# An antibody Fv against Acinetobacter baumannii phosphoribosylanthranilate isomerase

A cysteine at the end of a helix marks this site on phosphoribosylanthranilate isomerase from Acinetobacter baumannii. Around it lie acidic side chains, proline-bearing loops and a lysine-arginine pair. The binder is an antibody Fv. All structures and binding outcomes described here are computed, and none is measured.

Target sequence: VAAGADAIGFVFFPPSPRHVTVEQAQELAQVIPPYVQMVGLFVNASATEIQDVLDCVPLDVLQLHGDETPEQCQEIARHCKRRWYK

Starting design: VH: QVQLVQSGGGVVQPRRSLRLSCAASGFTFKLHIMHWVRQAPGKGLEWVAVIKPKGGKTYYADSVKGRFTVSRDNSKNTLYLQMNSLRAEDTSVYYCARQVFLPSSSGYSTYALDTWGQGTLVTVSS VL: QPVLTQPPSASGSPGQRVTISCSGSSSIFGNYHVNWYQQLPGTAPKLLIYSNNNRPSGVPDRFSGSKSGTSASLAISGLQSEDEAVYYCAASDSSSGGSVVFGGGTKLTVL

Backbone model:
Amino acid sequence: VAAGADAIGFVFFPPSPRHVTVEQAQELAQVIPPYVQMVGLFVNASATEIQDVLDCVPLDVLQLHGDETPEQCQEIARHCKRRWYK
Amino acid sequence: QVQLVQSGGGVVQPRRSLRLSCAASGFTFKLHIMHWVRQAPGKGLEWVAVIKPKGGKTYYADSVKGRFTVSRDNSKNTLYLQMNSLRAEDTSVYYCARQVFLPSSSGYSTYALDTWGQGTLVTVSS
Amino acid sequence: QPVLTQPPSASGSPGQRVTISCSGSSSIFGNYHVNWYQQLPGTAPKLLIYSNNNRPSGVPDRFSGSKSGTSASLAISGLQSEDEAVYYCAASDSSSGGSVVFGGGTKLTVL
């Protein structure tokens, strides 16, 4: 991640007050400069659920912010081919 | 299962019009960027047009600008290509294709056409 | 818009390894990821390799891709008769509104 100043996060967790829908994320992505890294935040989502979002939104990095075990995070990373952090 | 089923081709005289259809199933069509790609007989693939999901923003290859219009009806899960002022060089198999985003480094979006329709032949002949 | 150049043909015998090259016309192309499509005779293209070296589910591991600088390569090991097809490299160009640039295609003949 470039020095932290060049990243923006999208929250794909409905209970969050900062939650965005896929449609909202697509609209916001159109106005983000190409040098800005886009991070998707997920809470206890399956690899398949995350991949469905990734197919439609140009996210660069995943934030896995739930109770995912190290094994679950590795499975998601392998399936989705994205860098990740907690 | 993700499918794209095409229709609308045929033989048509020069300067006439033809509309191609591409019916989608097995995915949330309204959220996906869609493309048209064509292939002249015995030749390679040529990108033709793209249409964004909501808002319908479109972009075209120089070879078809002003003559072709891509559109979509999200309520019918259908993609269209309206081809006007057809020329002999437009003779091709036309494919619709679904875009997916891919892993990329910052600054350059990467995407692929992961699902293609079966192709529709358009022949422009006197 | 970059131009992608492929040899028009390639050949190999069953069991051999064949490589198909794809080179870009511009140094900026080094920043692009390359996808590969397989088109079997009489069929639509199929995504074979994405983001330089990744295989979609269902694509055998004898297909592999690589990219270095402005050049990309598709390798097919353990060549089989059903691999006879036309192979296209492609790059996506979001700077031009989301177009796709295709190479000219390489017709692979299995001898």

Numbering runs sequentially along each chain and follows no antibody scheme. Binder residues are labelled heavy or light, and all others belong to the target. The parent is the best design so far, from which each mutant is made.

At the start, heavy Leu31, His32 and Phe101 gather around the target's Cys56, and heavy Val100 rests against Asp55. Heavy Lys30 and Lys54 form salt bridges with target Glu23 and Glu27, respectively.

## Heavy CDR3 and its neighbours

Mutant 1 combines heavy p.Leu102Ala and p.Pro103Asp in CDR3. In the parent, the leucine grazes Arg82 and the proline packs against Lys81 and Arg82. In terms of predicted binding, the pair is a step backward, and the parent stays. Both new residues only brush Arg82, and the aspartate forms no salt bridge despite its basic neighbours. Lost proline packing or a less rigid loop may be responsible, though the shortened leucine could also contribute.

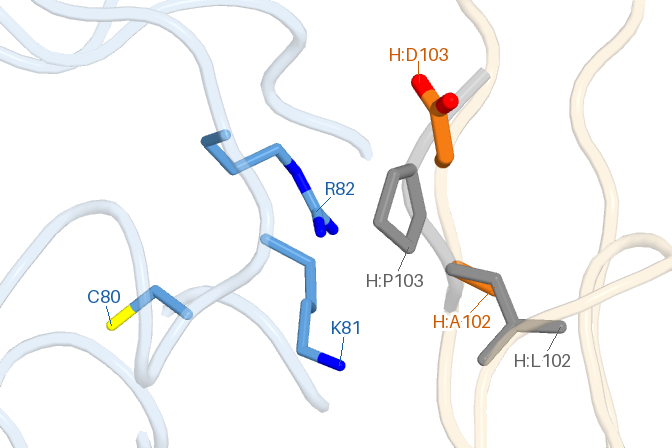
Heavy p.Leu102Ala and p.Pro103Asp are shown near Lys81 and Arg82, with old side chains gray, new ones orange and target residues blue. These views use one predicted model apiece and draw its polar contacts as dashes; the text follows the consensus of the predictions, so the two can differ.

Mutant 2 carries heavy p.Phe101Trp and p.Ser109Arg. The phenylalanine lies along Asp55 to Pro58 and shares a backbone hydrogen bond with Asp55, while the serine hardly reaches Pro58. This binder is predicted to be tighter than the parent, and both mutations carry forward. Heavy Trp101 keeps the backbone bond and adds a hydrogen bond to the Cys56 backbone. Heavy Arg109 bonds to the backbone of Ile32 and Pro33 and packs against Pro34 and Pro58, and heavy Ser104 gains a hydrogen bond to Asp60. Both new side chains offer donors to backbone carbonyls, which plausibly explains their joint benefit.

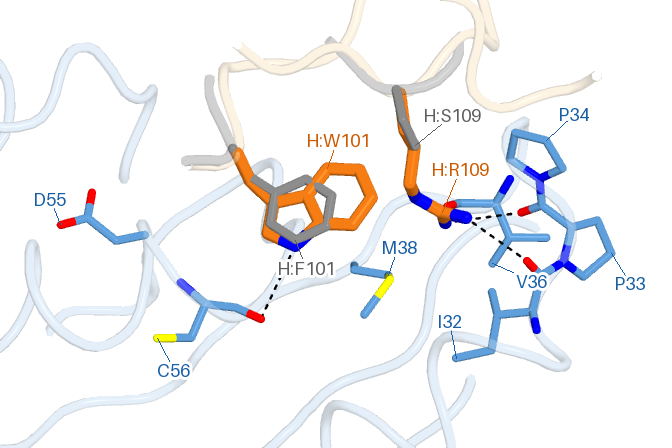
Heavy p.Phe101Trp and p.Ser109Arg are shown with target Ile32, Pro33, Pro34, Asp55 and Cys56.

Mutant 3 pairs heavy p.Leu31Phe in CDR1 with heavy p.Trp101Phe. The leucine sits against Val22, Glu23 and Cys56, its backbone bonded to Gln26, and the tryptophan covers Cys56 to Pro58. Computed affinity decreases relative to the parent, which is retained. Heavy Phe31 reproduces the leucine's contacts, while heavy Phe101 keeps the packing but lacks the indole NH needed to bond to Cys56. That loss is a likely cost, although extra bulk in CDR1 may also matter.

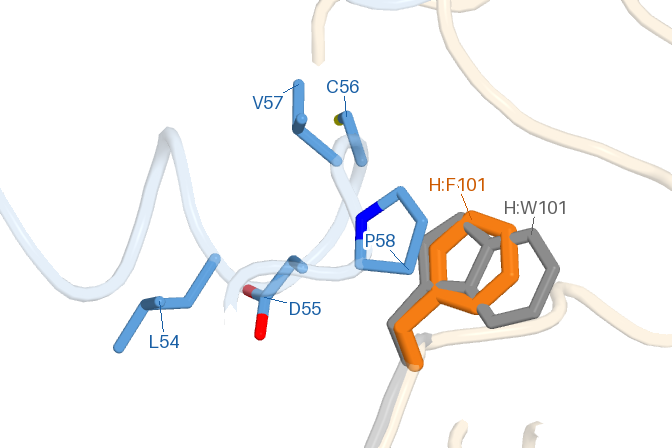
Heavy p.Trp101Phe is shown against target Leu54 to Pro58.

Mutant 4 introduces heavy p.Gly107Ala and p.Arg109Asp. The glycine skims Pro34 and Tyr35, and the arginine bonds to the Ile32 and Pro33 backbone. For predicted binding this is a large step backward, and neither mutation is kept. The mutant cannot be placed reliably on the target, so its contacts are unknown. A short, acidic side chain cannot donate the arginine's hydrogen bonds, and alanine may also restrict a turn that glycine allows.

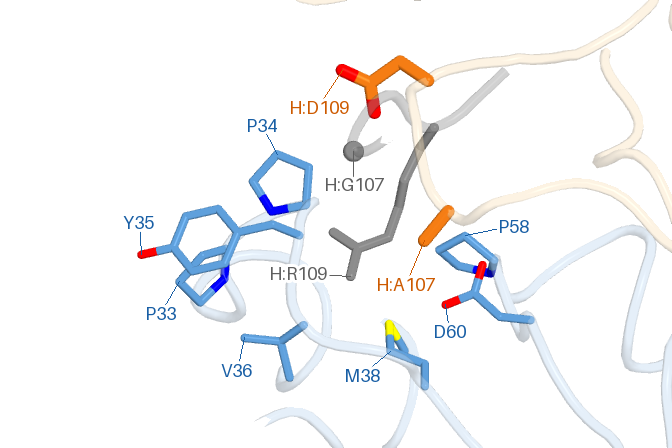
Heavy p.Gly107Ala and p.Arg109Asp are laid onto the parent's pose near target Pro33, Pro34, Tyr35 and Pro58.

Mutant 5 makes heavy p.Gln99Arg and p.Leu102Asp, at positions in only glancing contact with Asp55 and Arg82, respectively. The binder is expected to be far looser than the parent and is dropped. No dependable bound arrangement emerges. Each new charge looks complementary to the nearby target residue, so one possible explanation is that the old side chains support the shape of CDR3 itself.

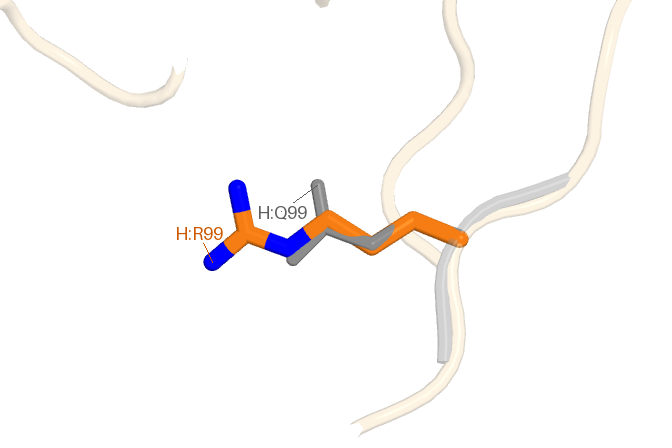
Heavy p.Gln99Arg is laid onto the parent's pose, with no target residue close enough to draw.

## Asp60, the Pro34 loop and the light chain at Lys81

Mutant 6 joins heavy p.Ser104Lys to the framework mutation light p.Tyr50Glu. The serine hydrogen-bonds to Asp60, and the tyrosine just reaches Lys81. Modelled affinity increases, and this mutant becomes the parent. Heavy Lys104 packs against Asp60, forms a salt bridge with it and bonds to the backbone of Pro34 and Val36. Light Glu50 has no stable target contact at this stage. Elsewhere, heavy Arg109 gains a bond to the Ala29 backbone, and light Arg55 gains a backbone hydrogen bond to Lys81. Lysine's reach and charge seem well suited to an acid flanked by carbonyls, but its effect is not isolated.

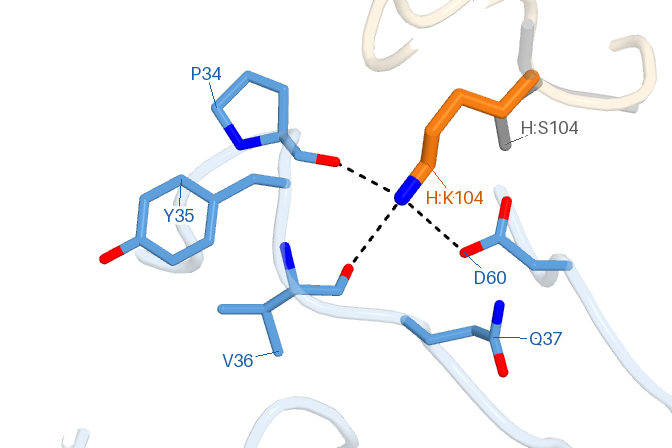
Heavy p.Ser104Lys is shown with target Pro34, Val36 and Asp60.

Mutant 7 combines heavy p.Gly107Arg with light p.Asn54Ser in CDR2. The glycine lies at the fringe of Pro34 and Tyr35, and the asparagine packs against Lys81. In terms of predicted binding, the pair improves on the parent and carries forward. Light Ser54 now hydrogen-bonds to Lys81, whereas heavy Arg107 only grazes Pro34 and heavy Lys104 loses its bond to Val36. The small hydroxyl may be better placed to meet the target lysine. The contacts do not explain any contribution from the arginine.

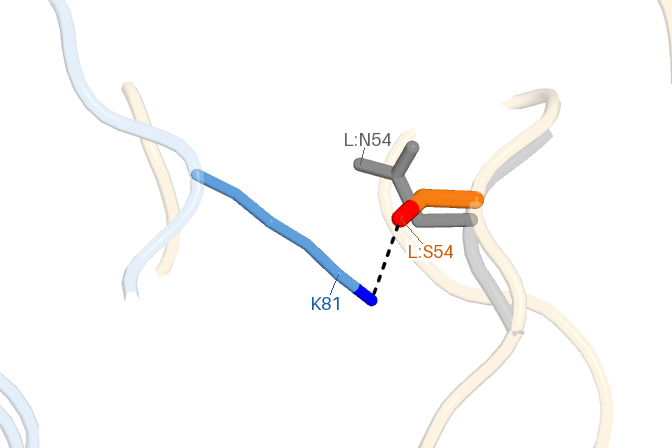
Light p.Asn54Ser is shown beside target Lys81.

Mutant 8 carries heavy p.Arg107Tyr and light p.Arg55Tyr. The heavy arginine brushes Pro34, and the light one bonds to Lys81 through its backbone. The binder is predicted to be looser, so the parent stands. Heavy Tyr107 packs against Pro34, and light Tyr55 preserves the backbone bond. However, heavy Lys104 loses its hold on Asp60 and heavy Arg109 leaves Pro34. These losses, particularly the salt bridge, probably outweigh new packing of heavy Lys54 on Glu23 and heavy Pro103 on Lys81.

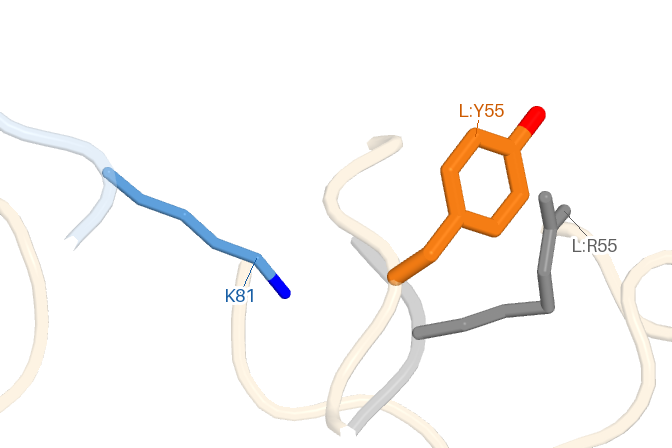
Light p.Arg55Tyr is shown beside target Lys81.

## Heavy CDR1 on the helices, and the rim of the site

Mutant 9 makes heavy p.Leu31Tyr and p.Leu102Asn. The first leucine nestles among Val22, Glu23 and Cys56, and the second lightly touches Arg82. Computed affinity falls sharply, and the parent is kept. The mutant has no trustworthy placement from which to read contacts. Tyrosine may fit poorly against the helices, or a polar replacement may unsettle CDR3.

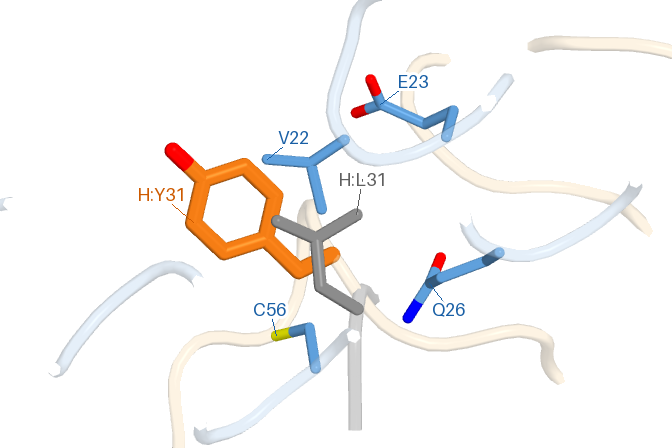
Heavy p.Leu31Tyr is shown with target Val22, Glu23, Gln26 and Cys56.

Mutant 10 pairs heavy p.His32Ile with light p.Ser54Asn. In this parent the histidine packs against Asp55 and Cys56, and the serine bonds to Lys81. Predicted binding takes a step backward, and the pair is set aside. Heavy Ile32 keeps the packing, while light Asn54 touches Lys81 without bonding to it. Heavy Trp101 trades its backbone bond with Asp55 for one to Arg82, and heavy Arg98 gains a salt bridge with Asp55. The new polar contacts apparently do not repay those given up.

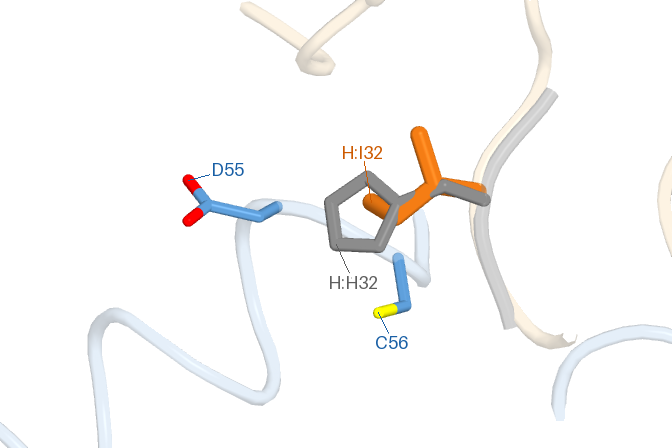
Heavy p.His32Ile is shown with target Asp55 and Cys56.

Mutant 11 introduces heavy p.Leu31Met and light p.Ser54Thr, replacing the leucine on Val22, Glu23 and Cys56 and the serine bonded to Lys81. The binder is expected to be looser than the parent and is not kept. Methionine matches the leucine's contacts, and heavy Lys54 adds packing on Glu23. Threonine rests against Lys81 without a hydrogen bond. Its methyl group may misdirect the hydroxyl, and methionine's flexibility could carry a separate cost.

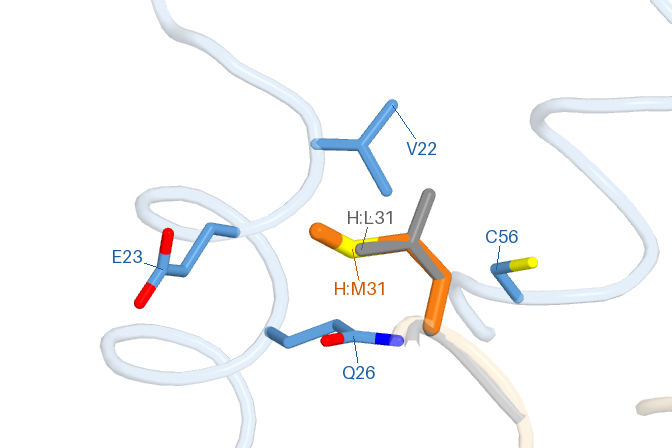
Heavy p.Leu31Met is shown with target Val22, Glu23, Gln26 and Cys56.

Mutant 12 combines heavy p.His32Asn and light p.Ser54Arg, changing the ring on Asp55 and Cys56 and the hydroxyl at Lys81. Modelled affinity decreases, leaving the parent in place. Heavy Asn32 scarcely reaches the histidine's partners, and light Arg54 packs against Lys81 with its positive charge close to both Lys81 and Arg82. Thinner packing and charge repulsion are both plausible causes.

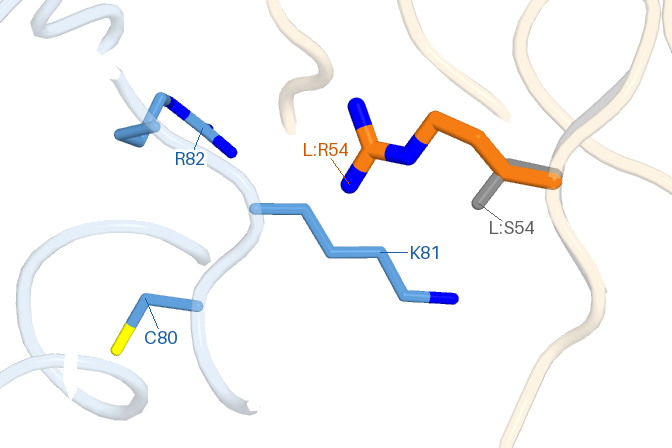
Light p.Ser54Arg is shown near target Cys80, Lys81 and Arg82.

Mutant 13 carries heavy p.Arg107Asp and light p.Ser54Asp. The arginine skims Pro34, and the serine bonds to Lys81. In terms of predicted binding, this is neither a gain nor a loss, and the parent stays. Heavy Asp107 packs against Tyr35, light Asp54 against Lys81, and heavy Lys54 against Glu23. Negative charge near Lys81 may offset the missing hydrogen bond, although no salt bridge appears. The result also suggests that heavy position 107 need not be positive.

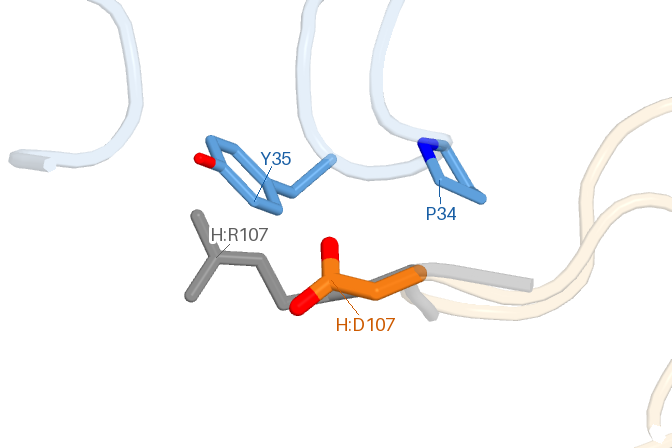
Heavy p.Arg107Asp is shown with target Pro34 and Tyr35.

Mutant 14 makes heavy p.Leu31Tyr and p.Leu102Glu. One leucine contacts Val22, Glu23 and Cys56, and the other grazes Arg82. The binder is predicted to be far looser than the parent and is discarded. Heavy Tyr31 lacks the Glu23 packing, and heavy Glu102 still only grazes Arg82. Heavy Arg109 shifts from Ala29, Ile32 and Pro34 toward Val36, Met38 and Pro58. This suggests a wider disturbance of the fit, which either mutation could cause.

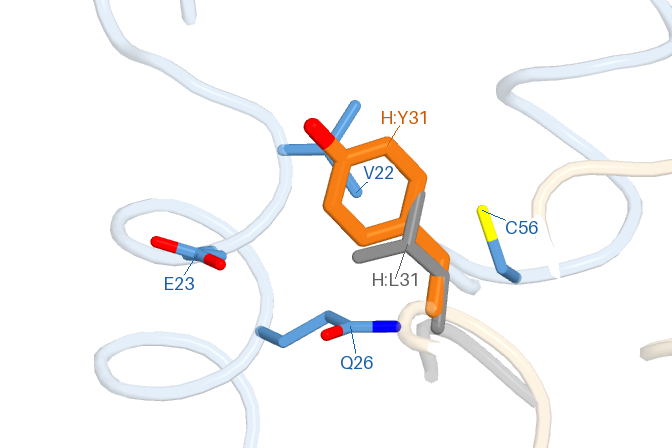
Heavy p.Leu31Tyr is shown against target Val22, Glu23, Gln26 and Cys56.

## Heavy-chain contacts with target backbone and acids

Mutant 15 restores two starting residues through heavy p.Lys104Ser and p.Arg109Ser. The lysine engages Asp60 and the Pro34 backbone, while the arginine bonds to the backbone of Ala29 and Ile32. Computed affinity drops steeply, and the parent is retained. Heavy Ser104 makes no lasting contact, and heavy Ser109 hardly reaches Pro58. Serine appears too short to replace these long, charged donors, though their separate shares are unresolved.

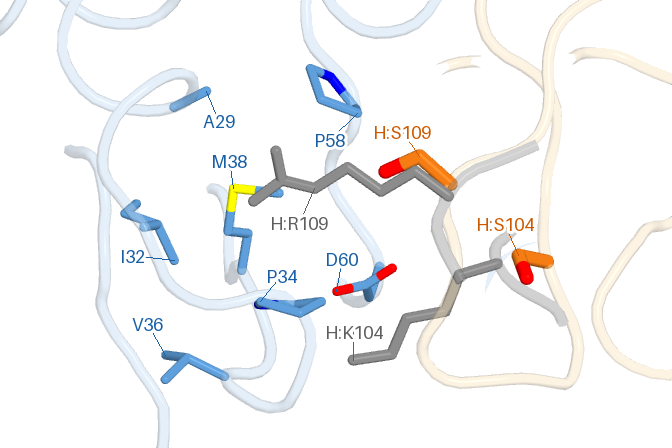
Heavy p.Lys104Ser and p.Arg109Ser are shown with target Ala29, Ile32, Pro34, Pro58 and Asp60.

Mutant 16 pairs heavy p.His32Ser with p.Trp101Phe. The histidine lies on Asp55 and Cys56, and the tryptophan covers Cys56 to Pro58 while bonding to the Cys56 backbone. For predicted binding this is a large step backward, and neither mutation is kept. Heavy Ser32 only brushes Cys56, heavy Phe101 lacks the indole's hydrogen bond, and heavy Leu31 also loses contact with Cys56. Loosening the whole cluster around the cysteine may explain the size of the loss.

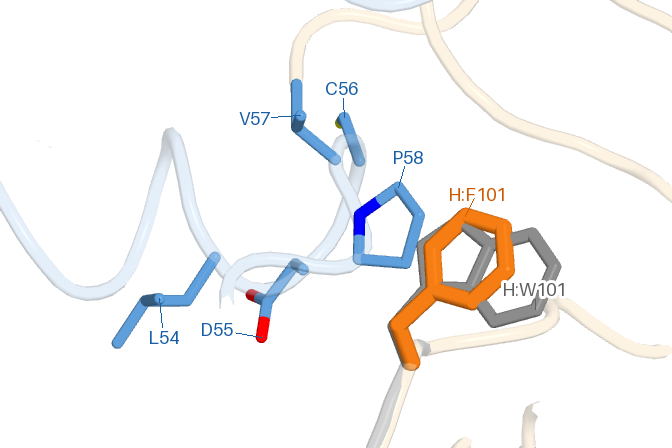
Heavy p.Trp101Phe is shown with target Asp55, Cys56, Val57 and Pro58.

Mutant 17 combines heavy p.Lys54Asn in CDR2 with heavy p.Trp101Phe. The lysine forms a salt bridge with Glu27, and the tryptophan both packs against Cys56 and bonds to it. The binder is expected to be looser, so the parent stands. Heavy Asn54 rests on Glu27 and bonds to the Glu23 backbone, but the charge pair is gone. Heavy Phe101 again lacks the bond to Cys56, and either loss could account for the result.

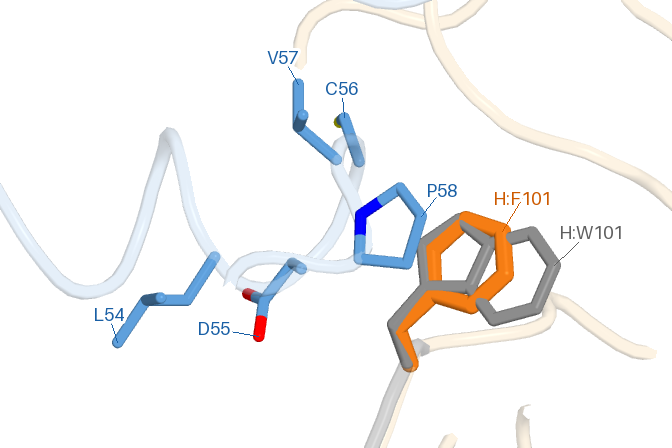
Heavy p.Trp101Phe is shown alongside target Leu54 to Pro58.

## The whole interface

The best design overall is mutant 7, predicted to bind far better than the start. It carries heavy p.Phe101Trp, p.Ser104Lys, p.Gly107Arg and p.Ser109Arg, with light p.Tyr50Glu and p.Asn54Ser. Its interface is modelled with confidence, and in it light Glu50 forms a salt bridge with Lys81.

Final design: VH: QVQLVQSGGGVVQPRRSLRLSCAASGFTFKLHIMHWVRQAPGKGLEWVAVIKPKGGKTYYADSVKGRFTVSRDNSKNTLYLQMNSLRAEDTSVYYCARQVWLPKSSRYRTYALDTWGQGTLVTVSS VL: QPVLTQPPSASGSPGQRVTISCSGSSSIFGNYHVNWYQQLPGTAPKLLIESNNSRPSGVPDRFSGSKSGTSASLAISGLQSEDEAVYYCAASDSSSGGSVVFGGGTKLTVL

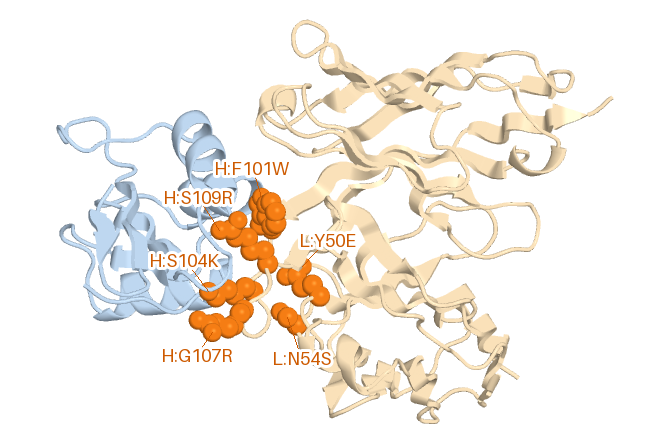
The whole final complex is shown with the target pale blue, the binder pale orange and side chains that differ from the start as orange spheres.

The predictions favor a close fit around Cys56, with leucine at heavy 31, histidine at heavy 32 and tryptophan at heavy 101, where the ring supplies both packing and a hydrogen bond. They also favor long, positive donors in CDR3: lysine at heavy 104 for Asp60 and the Pro34 backbone, and arginine at heavy 109 for the Ala29 and Ile32 carbonyls. At the edges, heavy Lys30 and Lys54 complement the target's acidic helix, while target Lys81 is met by light Glu50, the backbone of light Arg55 and a serine at light 54. Aspartates at light 54 and heavy 107 are tolerated together.

The predictions disfavor aromatic residues at heavy 31, small residues at heavy 32, phenylalanine at heavy 101, short side chains at heavy 104 and 109, and positive charge at light 54. They also argue for leaving heavy Leu102 and Pro103 alone, since every mutant that replaces this leucine fares worse despite its slight contact with the target. Because all mutations come in pairs, each preference for a single position remains an inference.